The binder covers a mostly hydrophobic helical face of its target, a response regulator receiver protein from Bosea sp. LC85, together with a neighbouring loop. Acidic side chains border this surface.

Target sequence: MPPDAERPVVLVVDDEPIIRMYASLLVEEAGYLAIEASTADEALAILEQRDDVRILFTDVELPGSLDGLRLVELVREKWPPVELIVTSGHVQIDPQKLPERARFFRKPYSDGEILKTLKSLPVAS

Starting sequence of the 90-residue minibinder: MTAEERIKRYKELLEYFERNAQGYTAEQLAEAFLSIAIQSGAPPSFFERFAEIMRAGLSDKETAKKLRELLYELLIDVYAKMLKKWLESQ

Computed backbone of the complex, before any changes:
């Protein structure tokens, strides 16, 4: 847990509120500040308004005009320092379709796998 | 975040579920259950009960009813474990 008042920010994106709220608890257990979005469009709006988001933690299966795969592509392009953690339910994602440096987890995943990944990312600087 | 703050936020999740779960479809409940059960390391009996519900050939409404009950039990189990861990640390 960071000792100061300003923790690195993780943007958690999932359209299912229970899953999203639980993921936010995991992110905060790892020492990050979690902020939430329910759609890719909401996530982009948050990224345009904030400069402290370090990690995008998103499901690719999002409702609306912009799905999660398109979201991660845009984030890598427009906010290159933001690290990407990408999850998918039952849909197999070709790893070659993911942007560079993206980490992928097929749902369901364990708390240990996510916490380990969060601690391994180069966002402390 | 303190253990007390984590417990409070988890309680908010429980309250959200209590208020909103009747509006969830069987598919939504199944997805949430599997995600949280695996993430939390739920006892095998939860997965056995889930499989029984999914194999029972019930209508979507009956399946949703049983899954709501099972998911609530899981969320309570997670909360109880969180409280127990906190109390043991006092």
């Amino acid at each position: 847990m960071p000792p100061d008042a300003e923790r690195p920010v993780v943007l958690v994106v999932d359209d299912e509120p229970i899953i999203r709220m639980y993921a936010s608890l995991l992110v905060e257990e790892a020492g990050y500040l979690a902020i939430e979005a329910s759609t890719a469009d909401e996530a982009l709006a948050i990224l345009e308004q904030r400069d402290d988001v370090r990690i995008l933690f998103t499901d690719v299966e999002l409702p609306g005009s912009l799905d999660g795969l398109r979201l991660v592509e845009l984030v890598r392009e427009k906010w290159p320092p933001v690290e990407l953690i990408v999850t998918s339910g039952h849909v197999q994602i070709d790893p070659q379709k993911l942007p560079e440096r993206a980490r992928f987890f097929r749902k369901p995943y364990s708390d240990g796998e996510i916490l380990k990944t969060l601690k391994s990312l180069p966002v402390a600087s | 975040m303190t253990a007390e703050e984590r417990i409070k936020r988890y309680k908010e999740l429980l309250e959200y579920f209590e208020r909103n779960a009747q509006g969830y479809t069987a598919e939504q409940l199944a997805e949430a259950f599997l995600s949280i059960a695996i993430q939390s390391g739920a006892p095998p009996s939860f997965f056995e009960r889930f499989a029984e519900i999914m194999r029972a050939g019930l209508s979507d409404k009956e399946t949703a009813k049983k899954l709501r009950e099972l998911l609530y039990e899981l969320l309570i189990d997670v909360y109880a474990k969180m409280l127990k861990k906190w109390l043991e640390s006092q």

All structures and outcomes described here are computed predictions that no measurement has verified.

Initially, binder helix 1 lies along target I18, M21, Y22 and L25, while helix 2 reaches target I19, Y22, P108 and Y109. Each mutant carries replacements in the binder and is compared with the parent sequence, meaning the best design so far.

A32S changes a helix 2 alanine that rests against target I19. It yields a binder predicted to be about equivalent to the parent sequence, which is retained. The serine hydrogen-bonds to target E16 instead, perhaps an even exchange of a small hydrophobic contact for a polar one.

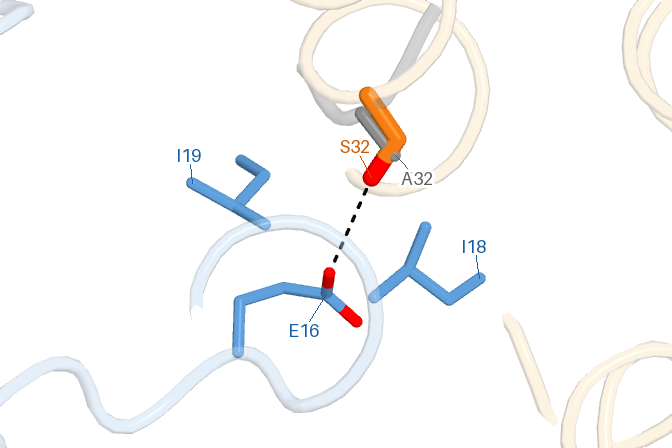
A32S is shown with the old side chain in gray, the new one in orange, and target E16, I18 and I19 in blue. Throughout, dashed lines are the polar contacts of just the one model drawn; the text goes by what most predictions agree on, which may be fewer bonds.

I38T+M82Q alters a helix 2 isoleucine touching target P108 and a helix 4 methionine with no steady partner. The modelled interface becomes stronger, and both replacements are carried forward. Binder T38 still meets target P108, binder Q82 grazes target E29, and binder Q39 gains a hydrogen bond to target Y109. Polar side chains may suit these peripheral sites, but their contributions cannot be separated.

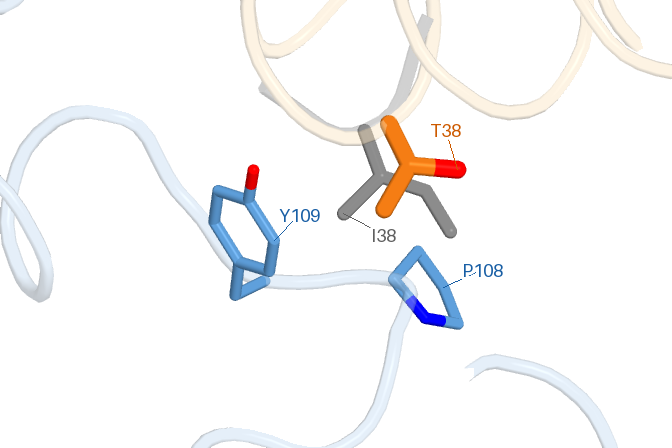
I38T is shown beside target P108 and Y109.

Y10L+A32Y replaces a helix 1 tyrosine lying against target Y22 and L25, and the alanine beside target I19. Predicted binding is weaker than in the parent sequence. Binder L10 reaches only target L25. Binder Y32 touches target I19 and hydrogen-bonds to target E16, which binder Y24 releases, so the new tyrosine may merely take over an existing interaction while the leucine gives up packing.

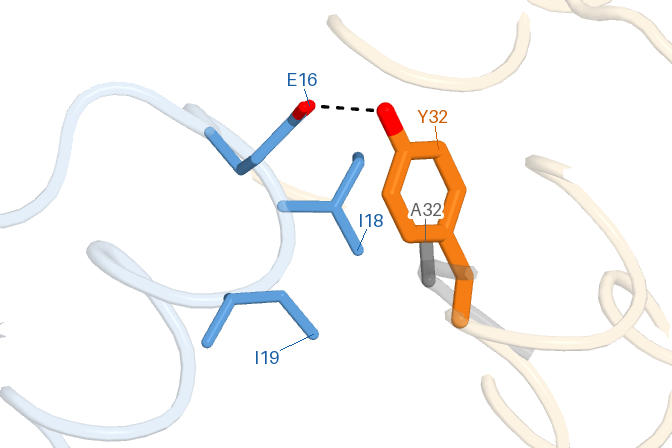
A32Y is shown with target E16, I18 and I19.

M1W+I36F changes the N-terminal methionine, next to target E28, and a helix 2 isoleucine against target Y22. The computed binding outlook is strongly negative. The mutant cannot be placed reliably on the target, leaving no contacts to interpret. Crowding by either larger ring is one possibility.

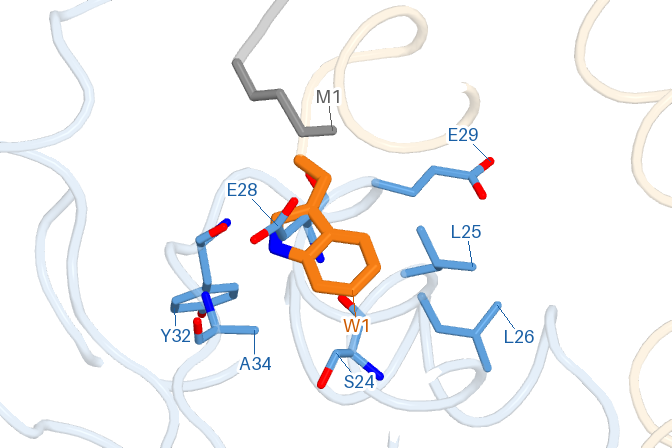
M1W is laid onto the parent's pose near target L25, E28 and E29.

N20L replaces a helix 1 asparagine that makes no lasting target contact. The resulting binder is predicted to grip far more firmly and becomes the parent sequence. The leucine settles against target P17, I18 and M21, probably because its nonpolar side chain covers this hydrophobic patch better than an amide can. The pose also shifts: binder F17 gains target M21 and binder Y10 hydrogen-bonds to target E29, while some packing near the binder's N-terminus disappears.

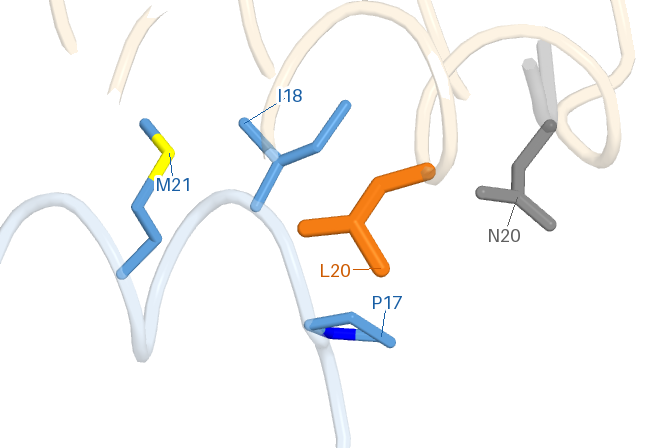
N20L is shown with target P17, I18 and M21.

I36T, applied to the isoleucine against target Y22, yields a much looser binder in the prediction. No dependable pose emerges. Threonine keeps the branched shape but is smaller and more polar, which suggests that this site needs isoleucine's hydrophobic surface.

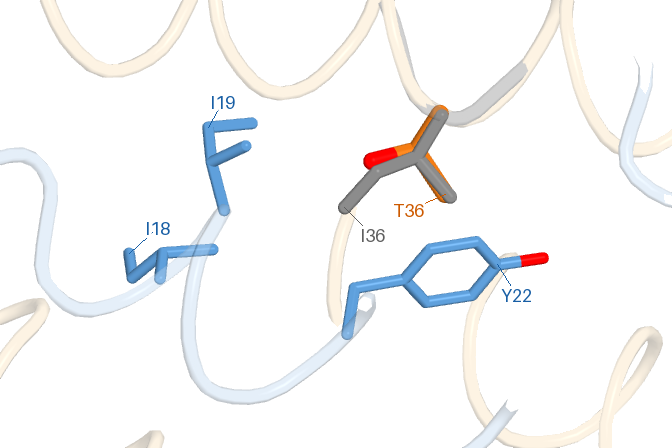
I36T is laid onto the parent's pose beside target I18, I19 and Y22.

S40T adds a methyl group to a helix 2 serine that only brushes target Y22 and D111. The interface is expected to become much weaker. The threonine now presses on target Y22, but binder I36 and L75 lose that ring, and L75 also leaves target M21. The new contact seems to displace more useful ones.

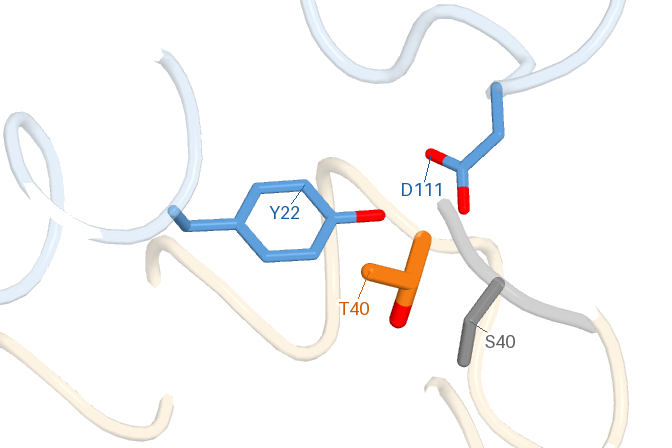
S40T is shown beside target Y22 and D111.

S40H puts histidine in place of the same lightly engaged serine. Modelled binding is about as strong as in the parent sequence, which stays. Histidine likewise skims target Y22 and D111, although hydrogen bonds from binder Y10 to target E29 and from binder Q39 to target D111 disappear. Size alone therefore seems not to explain the threonine result.

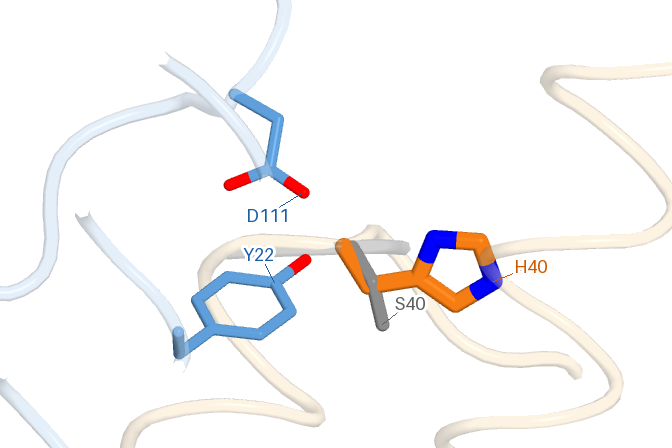
S40H is shown beside target Y22 and D111.

S40N exchanges that serine, at the edge of target Y22 and D111, for asparagine. The predicted outlook for binding is very poor, and the mutant has no well-defined placement. The contacts do not explain why histidine is tolerated and asparagine is not.

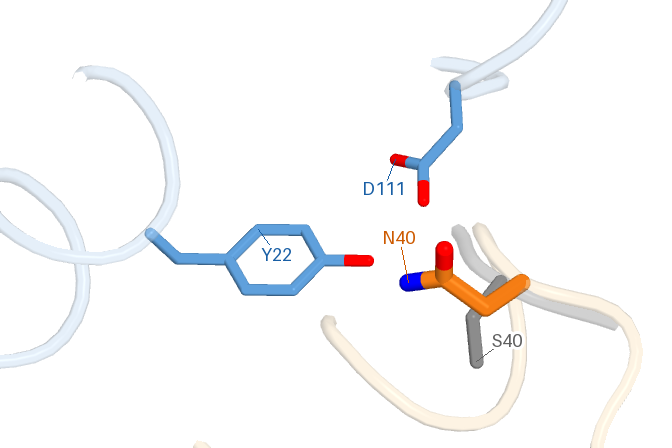
S40N is laid onto the parent's pose near target Y22 and D111.

R9M+Y16F changes two helix 1 residues, an arginine salt-bridged to target E28 and a tyrosine against target M21. This binder is predicted to hold far less firmly. It adopts a different pose, with binder M9 near target I19 and P108, and binder F16 near target Y22, L25 and L26. Removing a charge pair while adding hydrophobic surface may weaken the preference for the original orientation.

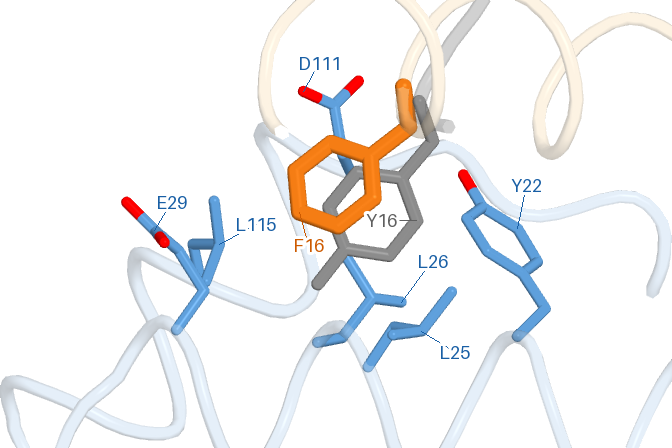
Y16F is shown near target Y22, L25 and L26, with the old binder laid onto the new pose.

Y24E+S40E replaces the serine near target Y22 and D111, and a loop tyrosine that covers target P17 and I18 while hydrogen-bonding to the target's E16 and I18 backbone. The pair yields a far looser binder in the model, with no trustworthy pose. Repulsion from target E16 and D111 is plausible, as is a penalty for losing the ring.

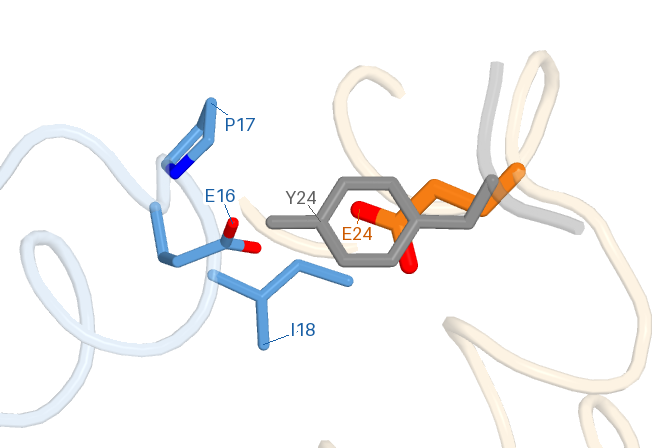
Y24E is laid onto the parent's pose beside target E16, P17 and I18.

Y16R replaces the helix 1 tyrosine resting on target M21. The computed interface becomes stronger, and the replacement is kept. Arginine preserves that contact and adds a salt bridge to target E36. This pairing apparently outweighs both the nearby positive charge of target R20 and the loss of contact between binder L75 and target M21.

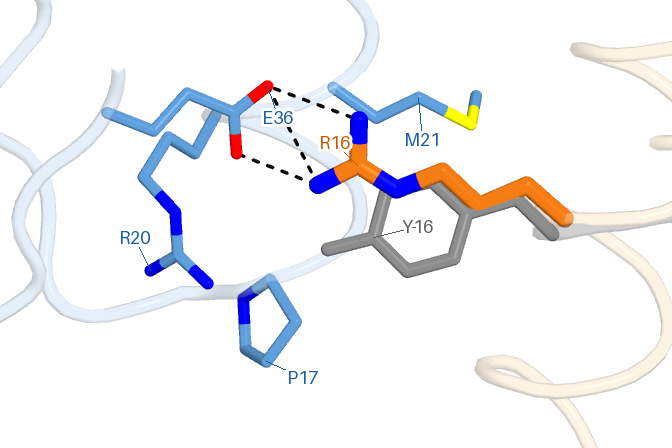
Y16R is shown with target P17, R20, M21 and E36.

L20F+Y24F changes the leucine on target P17, I18 and M21, and the tyrosine bonded to the backbone of target I18. Predicted binding is much weaker than in the parent sequence. Both phenylalanines keep their predecessors' packing partners, but the backbone hydrogen bond is gone, and binder I36 and Y79 lose target I19 and L25, respectively. Either the missing hydroxyl or the bulk at position 20 could be responsible.

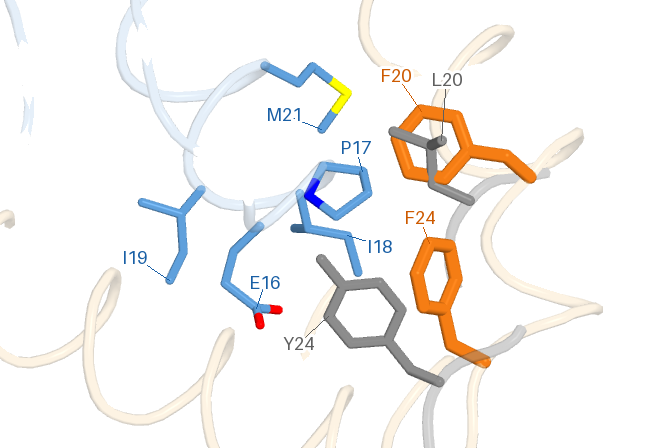
L20F+Y24F is shown with target P17, I18 and M21.

I36L+L75Y alters the isoleucine against target I19 and Y22, and a helix 4 leucine also against target Y22. The modelled binding outlook is sharply negative. Binder L36 meets target I18 and Y22, while binder Y75 turns to target M21. Despite gains elsewhere, including a salt bridge from binder R9 to target E36, binder R6 and Y10 lose their polar links to target E29. Repacking around target Y22 may thus disturb helix 1.

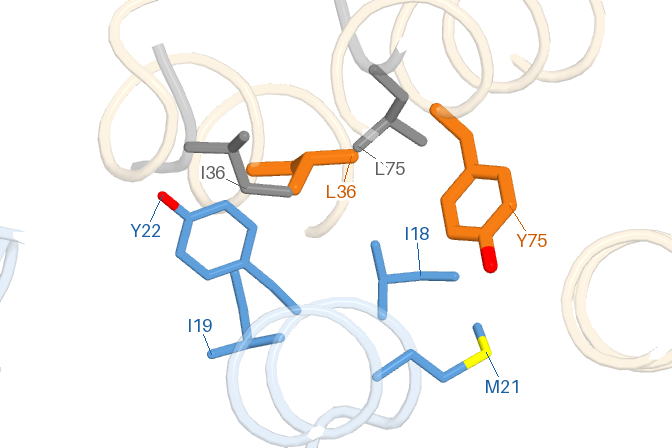
I36L+L75Y is shown with target I18, I19, M21 and Y22.

S35Q+Y79M replaces a helix 2 serine that scarcely reaches target I19 and P108, and a helix 4 tyrosine on target L25. The mutant is expected to grip more firmly and becomes the parent sequence. Glutamine lies against target I19 and methionine retains target L25, although binder Y10 loses its hydrogen bond to target E29. Glutamine's longer reach may help, but neither replacement is tested alone.

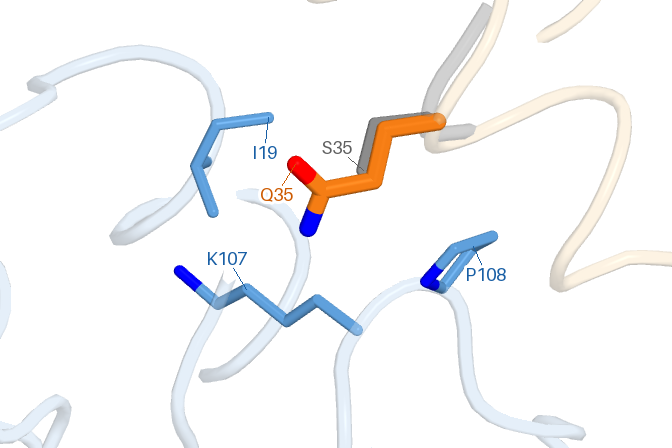
S35Q is shown with target I19, K107 and P108.

L13P+Q39A changes a helix 1 leucine on target L25 and a helix 2 glutamine on target P108 and Y109. It yields a binder predicted to be looser. The proline only grazes target M21, and binder L20 loses that residue, possibly because proline distorts the helix. The shorter alanine gives up target P108 but keeps target Y109 and the main-chain hydrogen bond to target D111, which needs no side chain.

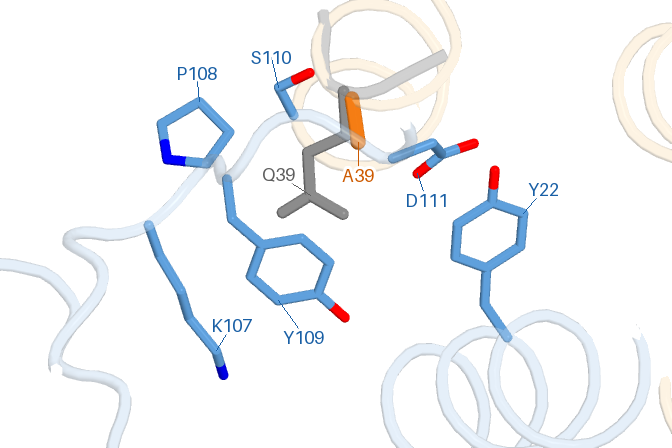
Q39A is shown with target P108, Y109 and D111.

The best design overall is Y16R+N20L+S35Q+I38T+Y79M+M82Q. It has a confidently modelled interface and is predicted to bind far better than the starting design.

Final sequence: MTAEERIKRYKELLERFERLAQGYTAEQLAEAFLQIATQSGAPPSFFERFAEIMRAGLSDKETAKKLRELLYELLIDVMAKQLKKWLESQ

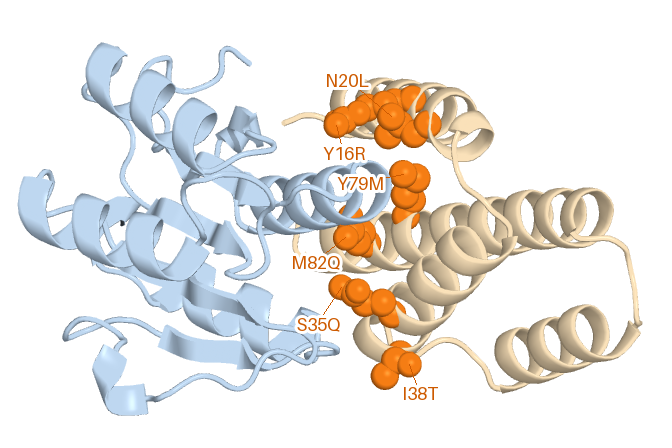
The final complex is shown with the target in pale blue, the binder in pale orange, and side chains that differ from the start as orange spheres.

The predictions favor a binder that covers the target's hydrophobic helix with closely fitting side chains. The clearest case is leucine at binder position 20, over target P17, I18 and M21, flanked by binder F17 and by binder Y24, whose hydroxyl reaches the target backbone. Isoleucine suits position 36, meeting target Y22 alongside binder L75 and V78. Binder Y10, L13 and M79 cover target L25, while binder Q35, T38 and Q39 extend the interface over target I19, P108 and Y109.

At the acidic border, the predictions favor long, positive side chains: arginine at binder position 16 pairs with target E36, and binder R6 and R9 pair with target E29 and E28. They argue against threonine at position 36 and threonine or asparagine at position 40, where serine or histidine serves. With less certainty, because these replacements come in pairs, they also argue against other shapes at position 36, acidic residues facing target E16 or D111, proline within helix 1, and removing the charge of binder R9 or the hydroxyl of binder Y24.